Target, tRNA uridine 5-carboxymethylaminomethyl modification enzyme C-terminal subdomain domain-containing protein, from Candidatus Acetothermia bacterium: MRSEAEIEAKYAGYLAQQERAIKRLRRLEELAIPKDIDYTMFSSLSVEGRELLSRVRPRSFGQATRIPGVSQADLSMFAIYLRR
Binder, the starting nanobody: QVQLVETGGGLVQAGGSLRLSCAASGRTSSIKIMAWFRQAPGTEREFVALIVKNGLSDYADSVKGRFVISRDNDKNMAYLQMNSLKSEDTAIYYCGALNELYFLLLYEENGYDYWGQGTQVTVSS

Here is the predicted structure of the unmutated complex.
Amino acid sequence: MRSEAEIEAKYAGYLAQQERAIKRLRRLEELAIPKDIDYTMFSSLSVEGRELLSRVRPRSFGQATRIPGVSQADLSMFAIYLRR
Amino acid sequence: QVQLVETGGGLVQAGGSLRLSCAASGRTSSIKIMAWFRQAPGTEREFVALIVKNGLSDYADSVKGRFVISRDNDKNMAYLQMNSLKSEDTAIYYCGALNELYFLLLYEENGYDYWGQGTQVTVSS
């Protein structure tokens, strides 16, 4: 099982070379989060992720990625939800 | 560890439909996401659709509204229903499986741990 740091290191070089991936990252970071979003409805997020997101109430996905303690798994599920 | 096998490709006229199937075997309990990517000659493998174990799904903009991804967790199957096919949908379609989640990698071929051999879809005009 790879750690989050190992996954990030493995793919950093790929992302630097891929204009499409860079544009996708920018679009993801700019996704707006509704002000009145109800995080208790997200069974796909961990309990800890829901609590942190509810407390901080980020306004964009980019802000959510910077919250200490929100896991990559939580961020992945949240990104899929926001992008649908 | 995990083997993926695609079926259902073939030749179809524009406007037609095809259903692709992907069978997973081996250590399938660790699979969190199954996805379809495609590759046309001279291009990189590009994201088409993904589906999470809980049924949450997403699509590339170019196929949204025309393609439907689904999965049967009990049979370890993923499906891609392709409707209103266009000539630009012509490609080899690959099934991928992803065990570990990182949001930057969900839509990139390099993020997927396992791949099938691919199945050709050809859309004639």

Every structure and every outcome below is a model's prediction; nothing here was measured at the bench. Numbering simply counts along each chain as shown, so the nanobody's numbers don't follow an antibody scheme.

The site on the target is mostly helical and has two characters. One is greasy: Leu25, Leu28, Phe61, Leu75, Met77 and Ile80, with Ala73 and the aliphatic part of Thr65 alongside. The other is strongly basic, with Arg20, Arg24, Arg83 and Arg84 around it. Gln72, Ser76 and Ser44 add polar spots. The starting nanobody met this surface with CDR2 and a long CDR3. Its Leu50, Val52 and Leu56 lay near the target's Ile80 and Met77, its Leu101, Phe103 and Leu106 covered more of the greasy surface, and its Glu44, Asp58 and Glu108 paired with Arg20, Arg83 and Arg24 respectively.

The first trial was Ser57Pro + Tyr102Ser. In the binder's CDR2, Ser57 only grazed the target's Ile80 and Arg84. In CDR3, Tyr102 lay against Gln72, while its backbone hydrogen-bonded to Ser76. The pair is predicted to strengthen binding, and both edits were carried into the parent sequence. Pro57 kept a light touch on Ile80, and Ser102 hydrogen-bonded to Gln72 while its backbone kept the bond to Ser76. A small polar side chain plausibly suits the spot beside polar Gln72, but the trial can't separate the two edits.

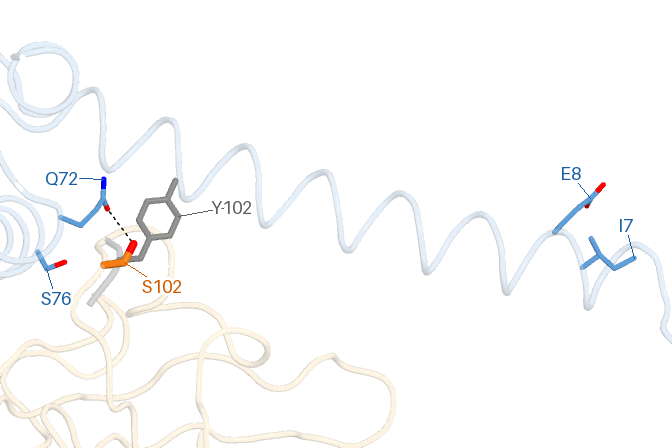
Close-up of Tyr102Ser, with the old side chain in gray, the new one in orange and the target's Ile7, Glu8, Gln72 and Ser76 in blue. Dashes in these pictures mark polar contacts in a single prediction; a bond that most other predictions lack is treated as absent in the text.

Next came Phe103Tyr + Leu106Trp, both in CDR3. Phe103 sat among the target's Leu25, Phe61, Thr65, Gln72 and Leu75, with its backbone bonded to Ser76; Leu106 touched Ser76 and Ile80. Predicted binding was far weaker, so the parent sequence stayed as it was. Tyr103 still covered much of the same patch and added Leu28, and Trp106 kept both of its neighbors. Elsewhere, the backbone hydrogen bonds from Tyr59 to Arg83 and from Ser102 to Ser76 were lost. The much bulkier Trp106 may have crowded its surroundings, though that is only an inference from size.

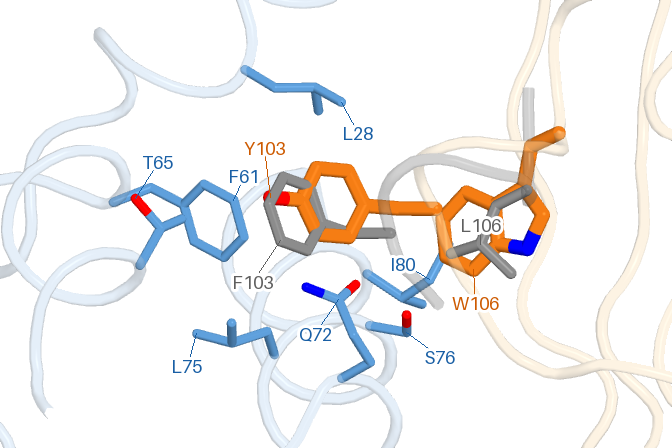
Close-up of Phe103Tyr + Leu106Trp, with the target's Leu28, Phe61, Thr65, Gln72, Leu75, Ser76 and Ile80.

Phe103Lys + Tyr107His followed. Phe103 had the greasy contacts just described, and Tyr107 rested on the target's Arg24 and Leu28. The modelled interface deteriorated, and neither edit was kept. Lys103 held only its backbone bond to Ser76, and His107 moved to Arg83. The binder's Asp58 also lost its salt bridge with Arg83. A charged lysine is a poor match for a greasy patch, which probably contributed, but the histidine can't be ruled out.

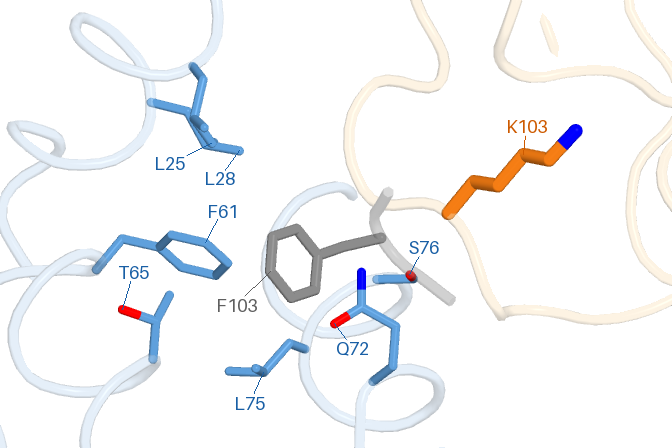
Close-up of Phe103Lys, with the target's Leu25, Leu28, Phe61, Thr65, Gln72, Leu75 and Ser76.

Phe103Trp was then made alone, again replacing the ring that lay over Leu25, Phe61, Thr65, Gln72 and Leu75. This is expected to be a stronger binder, and Trp103 entered the parent sequence. The new side chain reached the target's Leu28 and Glu29 as well as Leu25, Phe61, Thr65 and Leu75, and the backbone bond to Ser76 remained. The binder's Glu44 also gained a salt bridge with Arg24. The likely reason is size: a larger aromatic surface can cover more of this patch.

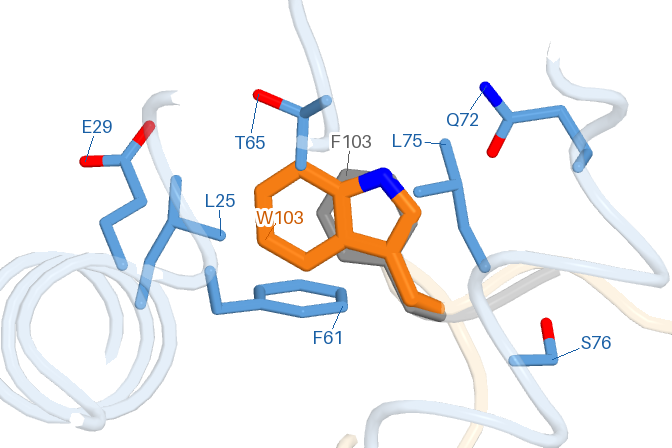
Close-up of Phe103Trp, with the target's Leu25, Glu29, Phe61, Thr65, Gln72, Leu75 and Ser76.

Glu100Lys reversed a charge near the start of CDR3, at a residue with no steady contact to the target. Predicted binding was essentially unchanged, and the parent sequence kept Glu100. Lys100 found no steady partner either. Ser102 lost its hydrogen bond to Gln72 in this model, which hints that this one bond is not decisive.

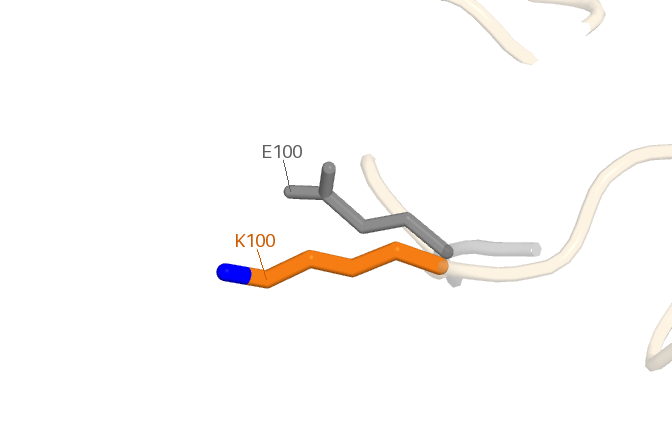
Close-up of Glu100Lys, where no target residue is close enough to be drawn.

Leu101Gly stripped the side chain from a CDR3 residue that lay against the target's Ala73 and Ser76 and shared a backbone-to-backbone hydrogen bond with Ala73. It is predicted to weaken binding severely, so Leu101 stayed. Gly101 merely brushed Gln72, Ala73 and Ser76, and the backbone bond was gone. Glu44 also lost its salt bridge with Arg24. Since this was a single edit, the loss points to the leucine itself, probably because glycine has no greasy side chain to bury.

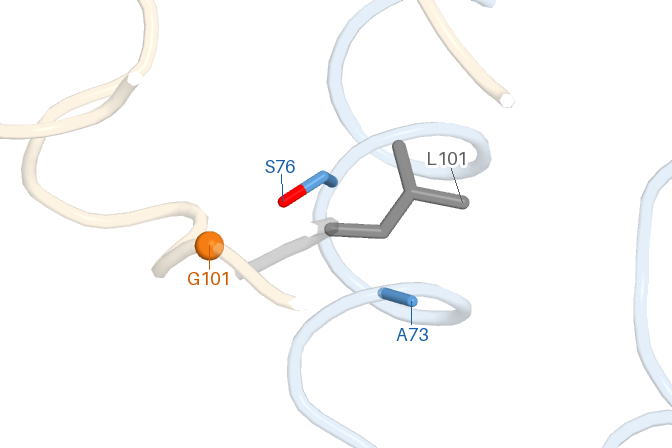
Close-up of Leu101Gly, with the target's Ala73 and Ser76.

Leu50Ile + Asn54Phe changed two CDR2 residues. Leu50 made slight contact with the target's Ile80, and Asn54 hydrogen-bonded to Ser44. The result was a far weaker predicted binder, and the edits were dropped. Ile50 actually contacted Ile80 more fully, whereas Phe54 had no steady contact. Phenylalanine's side chain can't form the hydrogen bond that asparagine made, a plausible part of the loss, but the two edits were not separated.

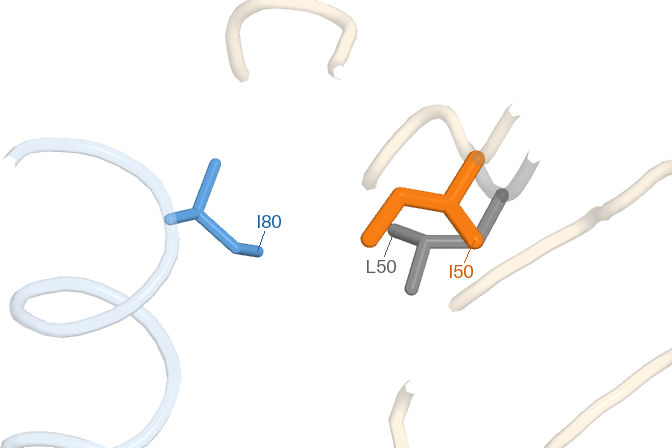
Close-up of Leu50Ile, with the target's Ile80.

Leu101Gln + Trp103Tyr altered two of the main CDR3 contacts at once. Leu101 touched Ala73 and Ser76, with its backbone bonded to Ala73, and Trp103 spanned the greasy patch from Leu25 to Leu75. The modelled interface deteriorated sharply, leaving the parent sequence unchanged. Gln101 kept only Ser76. Tyr103 held Leu25, Phe61, Thr65 and Leu75 and picked up Gln72, but lost Leu28 and Glu29. A polar glutamine is a doubtful substitute for leucine here, though the pair shares the blame for now.

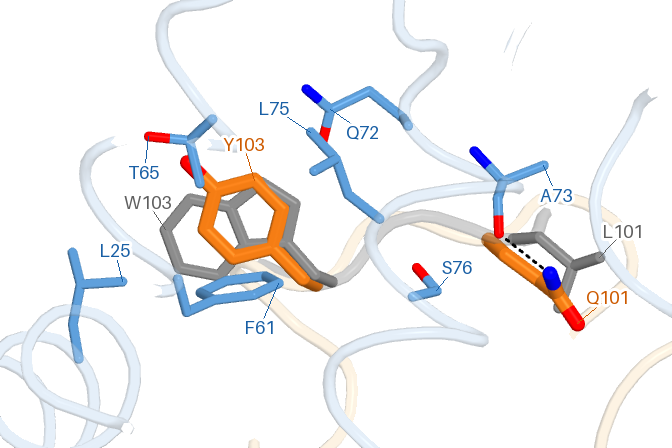
Close-up of Trp103Tyr + Leu101Gln, with the target's Leu25, Phe61, Thr65, Gln72, Ala73, Leu75 and Ser76.

Tyr59Trp, in CDR2, concerned a residue whose listed link to the target was a backbone hydrogen bond to Arg83. Predicted binding came out about level, and Tyr59 was retained. Trp59 made the same backbone bond. That fits the result, because a bond made by the backbone need not depend on which side chain is attached.

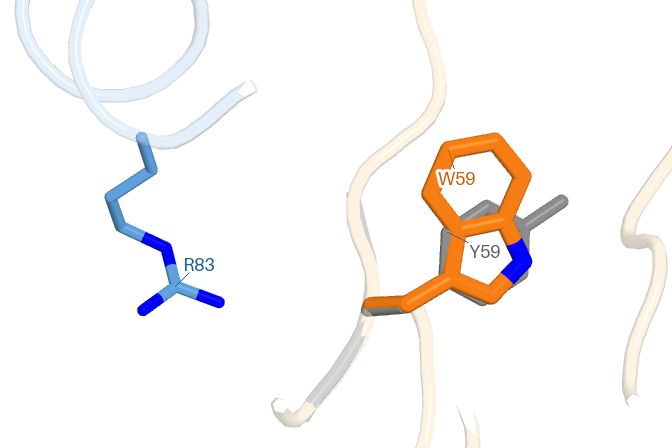
Close-up of Tyr59Trp, with the target's Arg83.

Asn54Asp, made alone, swapped a neutral amide for a negative charge at the residue that hydrogen-bonded to the target's Ser44. It is expected to be a weaker binder, and Asn54 remained in the parent sequence. Asp54 made only light contact with Ser44 and Met77, and the hydrogen bond disappeared. Its loss is the simplest explanation, even though the binder's Tyr107 gained a hydrogen bond to Arg83 in the same model.

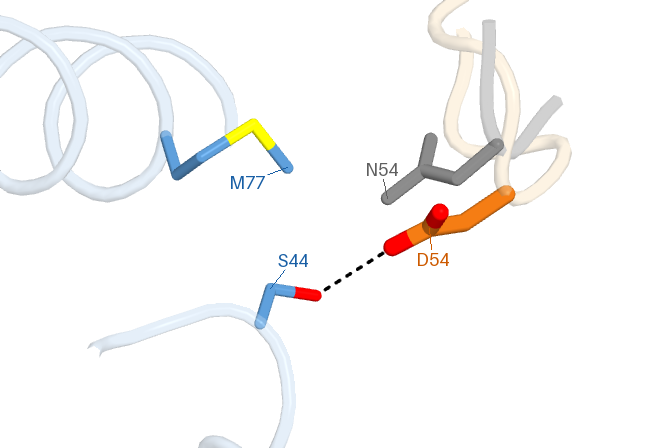
Close-up of Asn54Asp, with the target's Ser44 and Met77.

Trp103Tyr + Glu109Asp brought tyrosine back to position 103, this time beside a shortened acid at 109. Trp103 had its broad greasy contacts, while Glu109 had no steady one. Predicted binding was about equal, and the parent sequence was not changed. Tyr103 covered Leu25, Leu28, Phe61, Thr65, Gln72, Leu75 and Ser76, and Asp109 stayed free of the target. A tyrosine ring seems able to do much of the tryptophan's work, which makes Leu101Gln the likelier culprit in the earlier pairing.

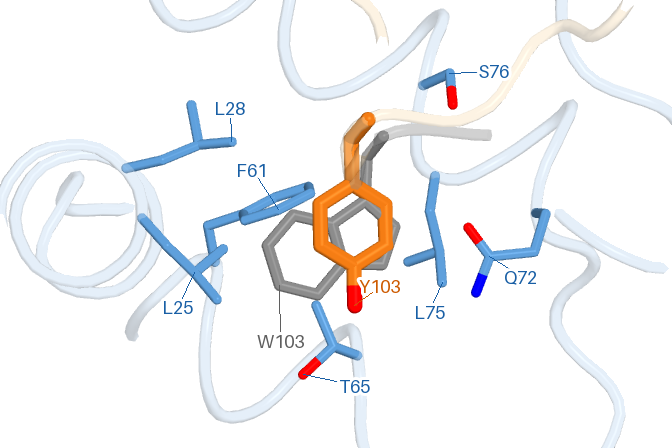
Close-up of Trp103Tyr, with the target's Leu25, Leu28, Phe61, Thr65, Gln72, Leu75 and Ser76.

Leu104Pro changed the CDR3 residue that rested on the target's Leu25. It is predicted to weaken binding by a wide margin, so Leu104 was kept. Pro104 still met Leu25, so the direct contact doesn't explain the drop. What went missing was elsewhere: Glu44's salt bridge with Arg24 and Tyr107's contact with Arg83. Proline's rigid ring may have disturbed the loop's shape, but that is a guess.

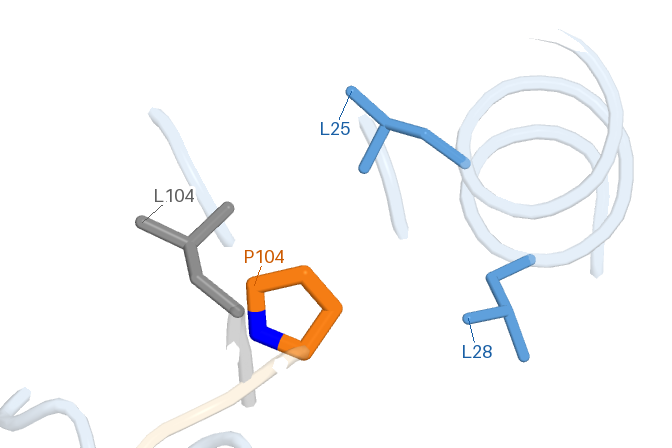
Close-up of Leu104Pro, with the target's Leu25 and Leu28.

Leu56Ile + Asp58Ala came next, in CDR2. Leu56 lay on the target's Ile80 and Arg84, and Asp58 touched Ile80 and Arg83 and formed a salt bridge with Arg83. Predicted binding was much weaker, and both original residues stayed. Ile56 spread thinly over Ser44, Met77, Ile80 and Arg84, while Ala58 had only faint contact with Ile80 and Arg84. Alanine carries no charge to pair with Arg83, which makes it the leading suspect, though not a proven one.

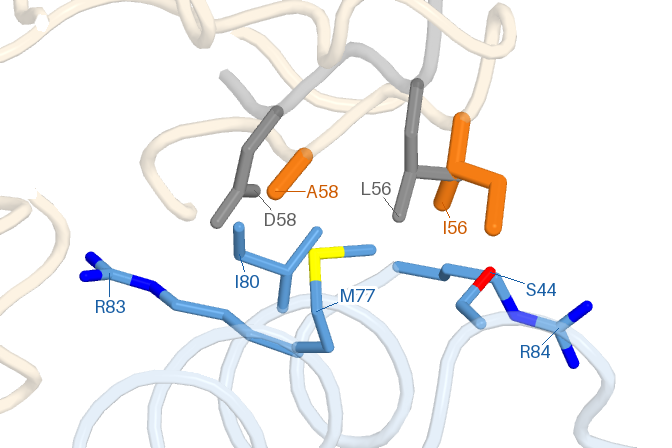
Close-up of Leu56Ile + Asp58Ala, with the target's Ser44, Met77, Ile80, Arg83 and Arg84.

Tyr107Val removed an aromatic ring from CDR3 that lay against the target's Leu28 and Arg83. The modelled interface deteriorated badly, and Tyr107 was kept. The model no longer placed the binder reliably, so there are no new contacts to interpret. Valine is smaller and has neither ring nor hydroxyl, so it probably can't fill the same role between a greasy residue and an arginine.

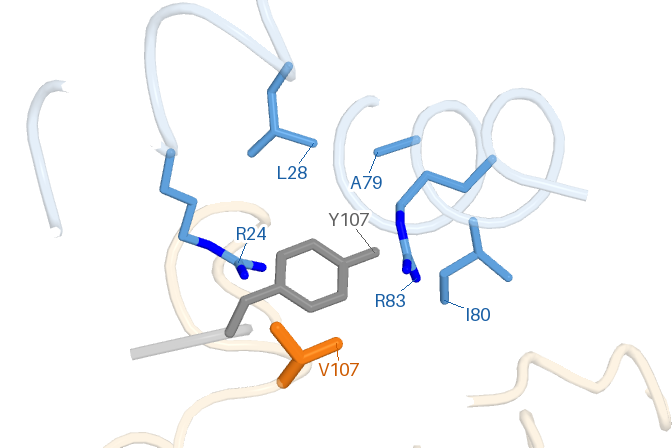
Close-up of Tyr107Val, with the target's Arg24, Leu28, Ala79, Ile80 and Arg83.

Lys32Gln + Leu104Glu paired a CDR1 residue that had no steady contact with the CDR3 leucine on the target's Leu25. Predicted binding was stronger, and both edits joined the parent sequence. Gln32 remained without a steady contact, Glu104 still lay against Leu25, and Tyr107 gained a hydrogen bond to Arg83. No new salt bridge appeared. Both edits make the binder less positive, which may help against an arginine-rich surface, but their separate effects are unknown.

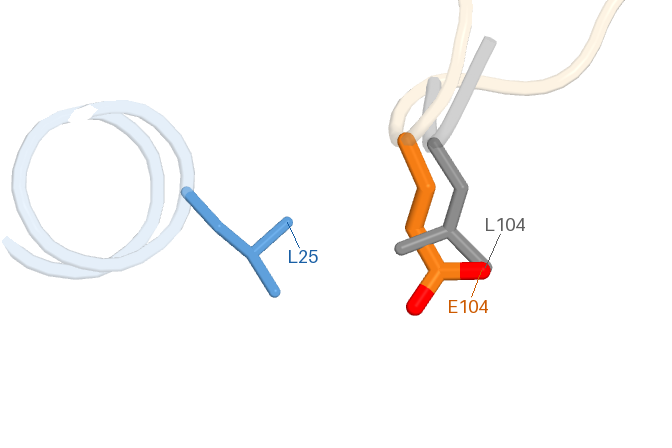
Close-up of Leu104Glu, with the target's Leu25.

Leu101Ile + Leu106Glu altered two greasy CDR3 residues. Leu101 touched Ala73, Ser76 and Met77, and Leu106 touched Ser76 and Ile80. The pair is expected to be a far weaker binder, and the parent sequence was left alone. The model gave no trustworthy placement, so the new contacts are unknown. A charged glutamate beside Ile80 is an unfavorable swap for leucine and may account for much of the loss; the isoleucine's share can't be told.

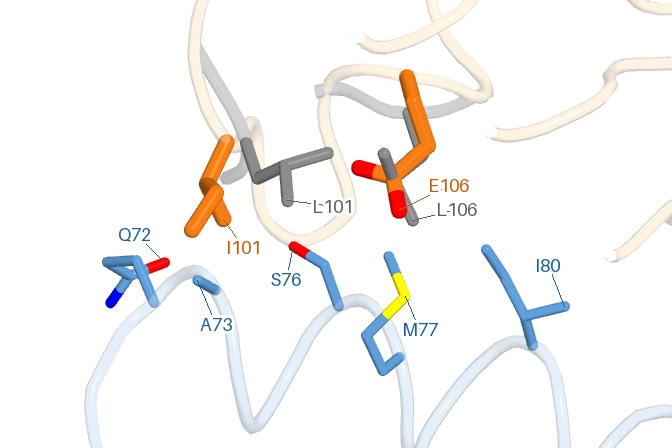
Leu101Ile + Leu106Glu laid onto the earlier design's pose, with the target's Gln72, Ala73, Ser76, Met77 and Ile80.

Leu56Ile + Tyr59Trp revisited two CDR2 positions. Leu56 now rested on the target's Ile80, and Tyr59 again contributed its backbone bond to Arg83. Predicted binding held steady, and neither edit was adopted. Ile56 shifted to Met77, and Trp59 kept the backbone bond. Leucine and isoleucine are similarly greasy, which fits the flat result and adds to the suspicion that Asp58Ala did most of the harm earlier.

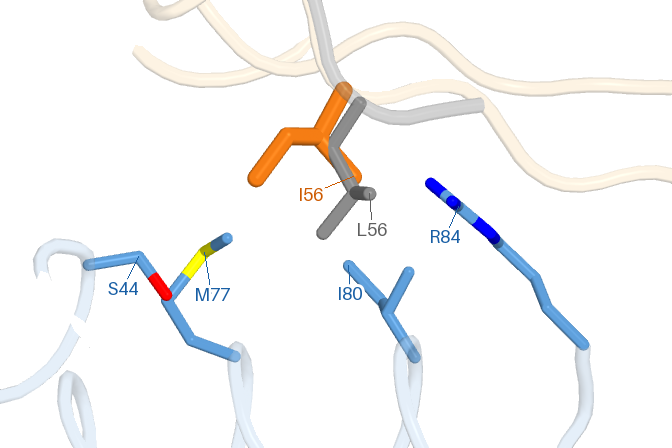
Close-up of Leu56Ile, with the target's Ser44, Met77, Ile80 and Arg84.

Asp58Glu + Trp103Ile touched both halves of the interface. Asp58 held its salt bridge with the target's Arg83, and Trp103 covered Leu25, Leu28, Glu29, Phe61, Thr65 and Leu75, with its backbone bonded to Gln72 and Ser76. Predicted binding fell steeply, and the parent sequence stood. No dependable pose was available to show what the new residues did. Isoleucine is greasy but lacks an aromatic ring and is smaller, a likely handicap at 103; whether the longer acid at 58 also hurt is unresolved.

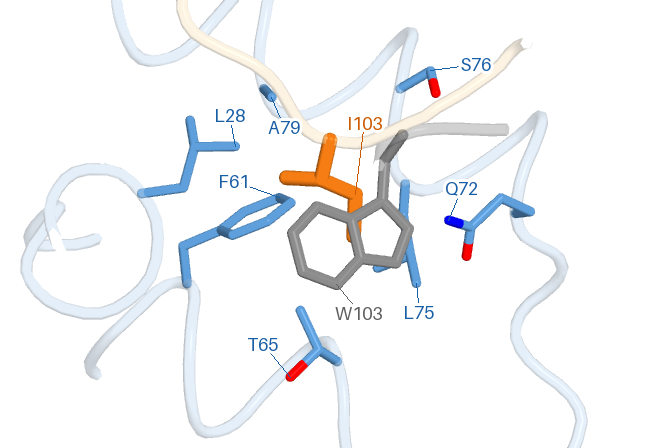
Close-up of Trp103Ile, with the target's Leu28, Phe61, Thr65, Gln72, Leu75, Ser76 and Ala79.

Leu101Glu + Glu108Leu put a charge where there had been grease and grease where there had been a charge. Leu101 lay on the target's Ala73, Ser76 and Met77, and Glu108 formed a salt bridge with Arg24. The edits are predicted to weaken binding drastically, and they were not kept. Again, the model offered no reliable contacts. Leucine can't form a salt bridge with Arg24, and glutamate is a poor fit among Ala73 and Met77, so either edit could be responsible.

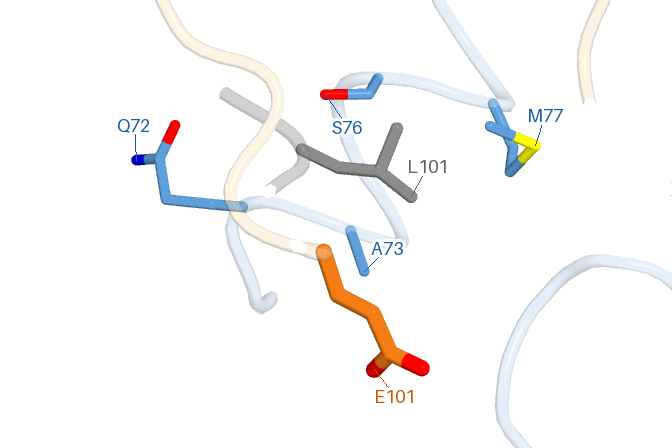
Leu101Glu laid onto the earlier design's pose, with the target's Gln72, Ala73, Ser76 and Met77.

That was the last trial. The overall best design by prediction was therefore the parent sequence set by Lys32Gln + Leu104Glu, which also carried Ser57Pro, Tyr102Ser and Phe103Trp. It is predicted to bind far more strongly than the starting nanobody.

Final binder: QVQLVETGGGLVQAGGSLRLSCAASGRTSSIQIMAWFRQAPGTEREFVALIVKNGLPDYADSVKGRFVISRDNDKNMAYLQMNSLKSEDTAIYYCGALNELSWELLYEENGYDYWGQGTQVTVSS

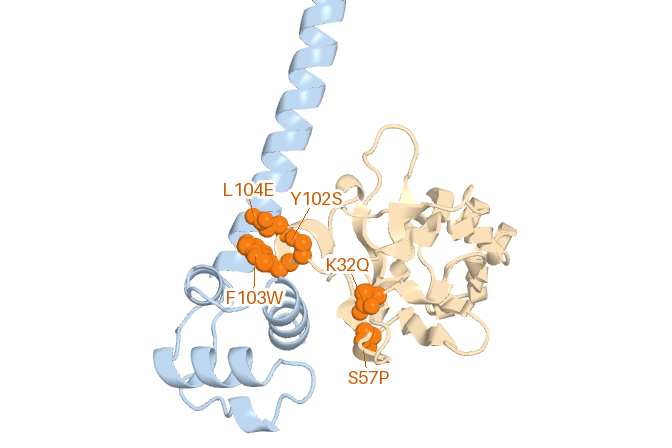
The whole final complex, with the target in pale blue, the binder in pale orange and the side chains that differ from the start as orange spheres.

As for what this target wants from a binder, the predictions favor a large aromatic side chain at 103, over Leu25, Leu28, Phe61 and Leu75. Tryptophan beat phenylalanine on its own, and tyrosine roughly matched tryptophan when paired with Glu109Asp. Lysine and isoleucine did poorly there, though always alongside another edit.

Position 101 favors leucine against Ala73, Ser76 and Met77. Glycine alone was very costly, and glutamine, isoleucine and glutamate all appeared in failing pairs. Leucine is also the safe choice at 106, where tryptophan and glutamate each came with large predicted losses, neither tested alone. Position 107 favors tyrosine, between Leu28 and Arg83; valine alone was very damaging.

The arginines call for acids. Keep Asp58 facing Arg83 and Glu108 facing Arg24, remembering that their replacements were tested only in pairs. Glu44, which met Arg20 and Arg24, was never edited, so its value is inferred from contacts alone. At 104, glutamate was favored together with Lys32Gln, while proline is best avoided.

In CDR2, Asn54 is better left neutral and polar than made acidic, although its bond to Ser44 was not steady across the models. Positions 56 and 59 look more forgiving: isoleucine and tryptophan there were tolerated together. Serine at 102 and proline at 57 were favored as a pair, so neither can claim the gain. Overall, the predictions favor broad greasy and aromatic cover over the helices, acids kept opposite the arginines, and no charges pushed into the greasy patch.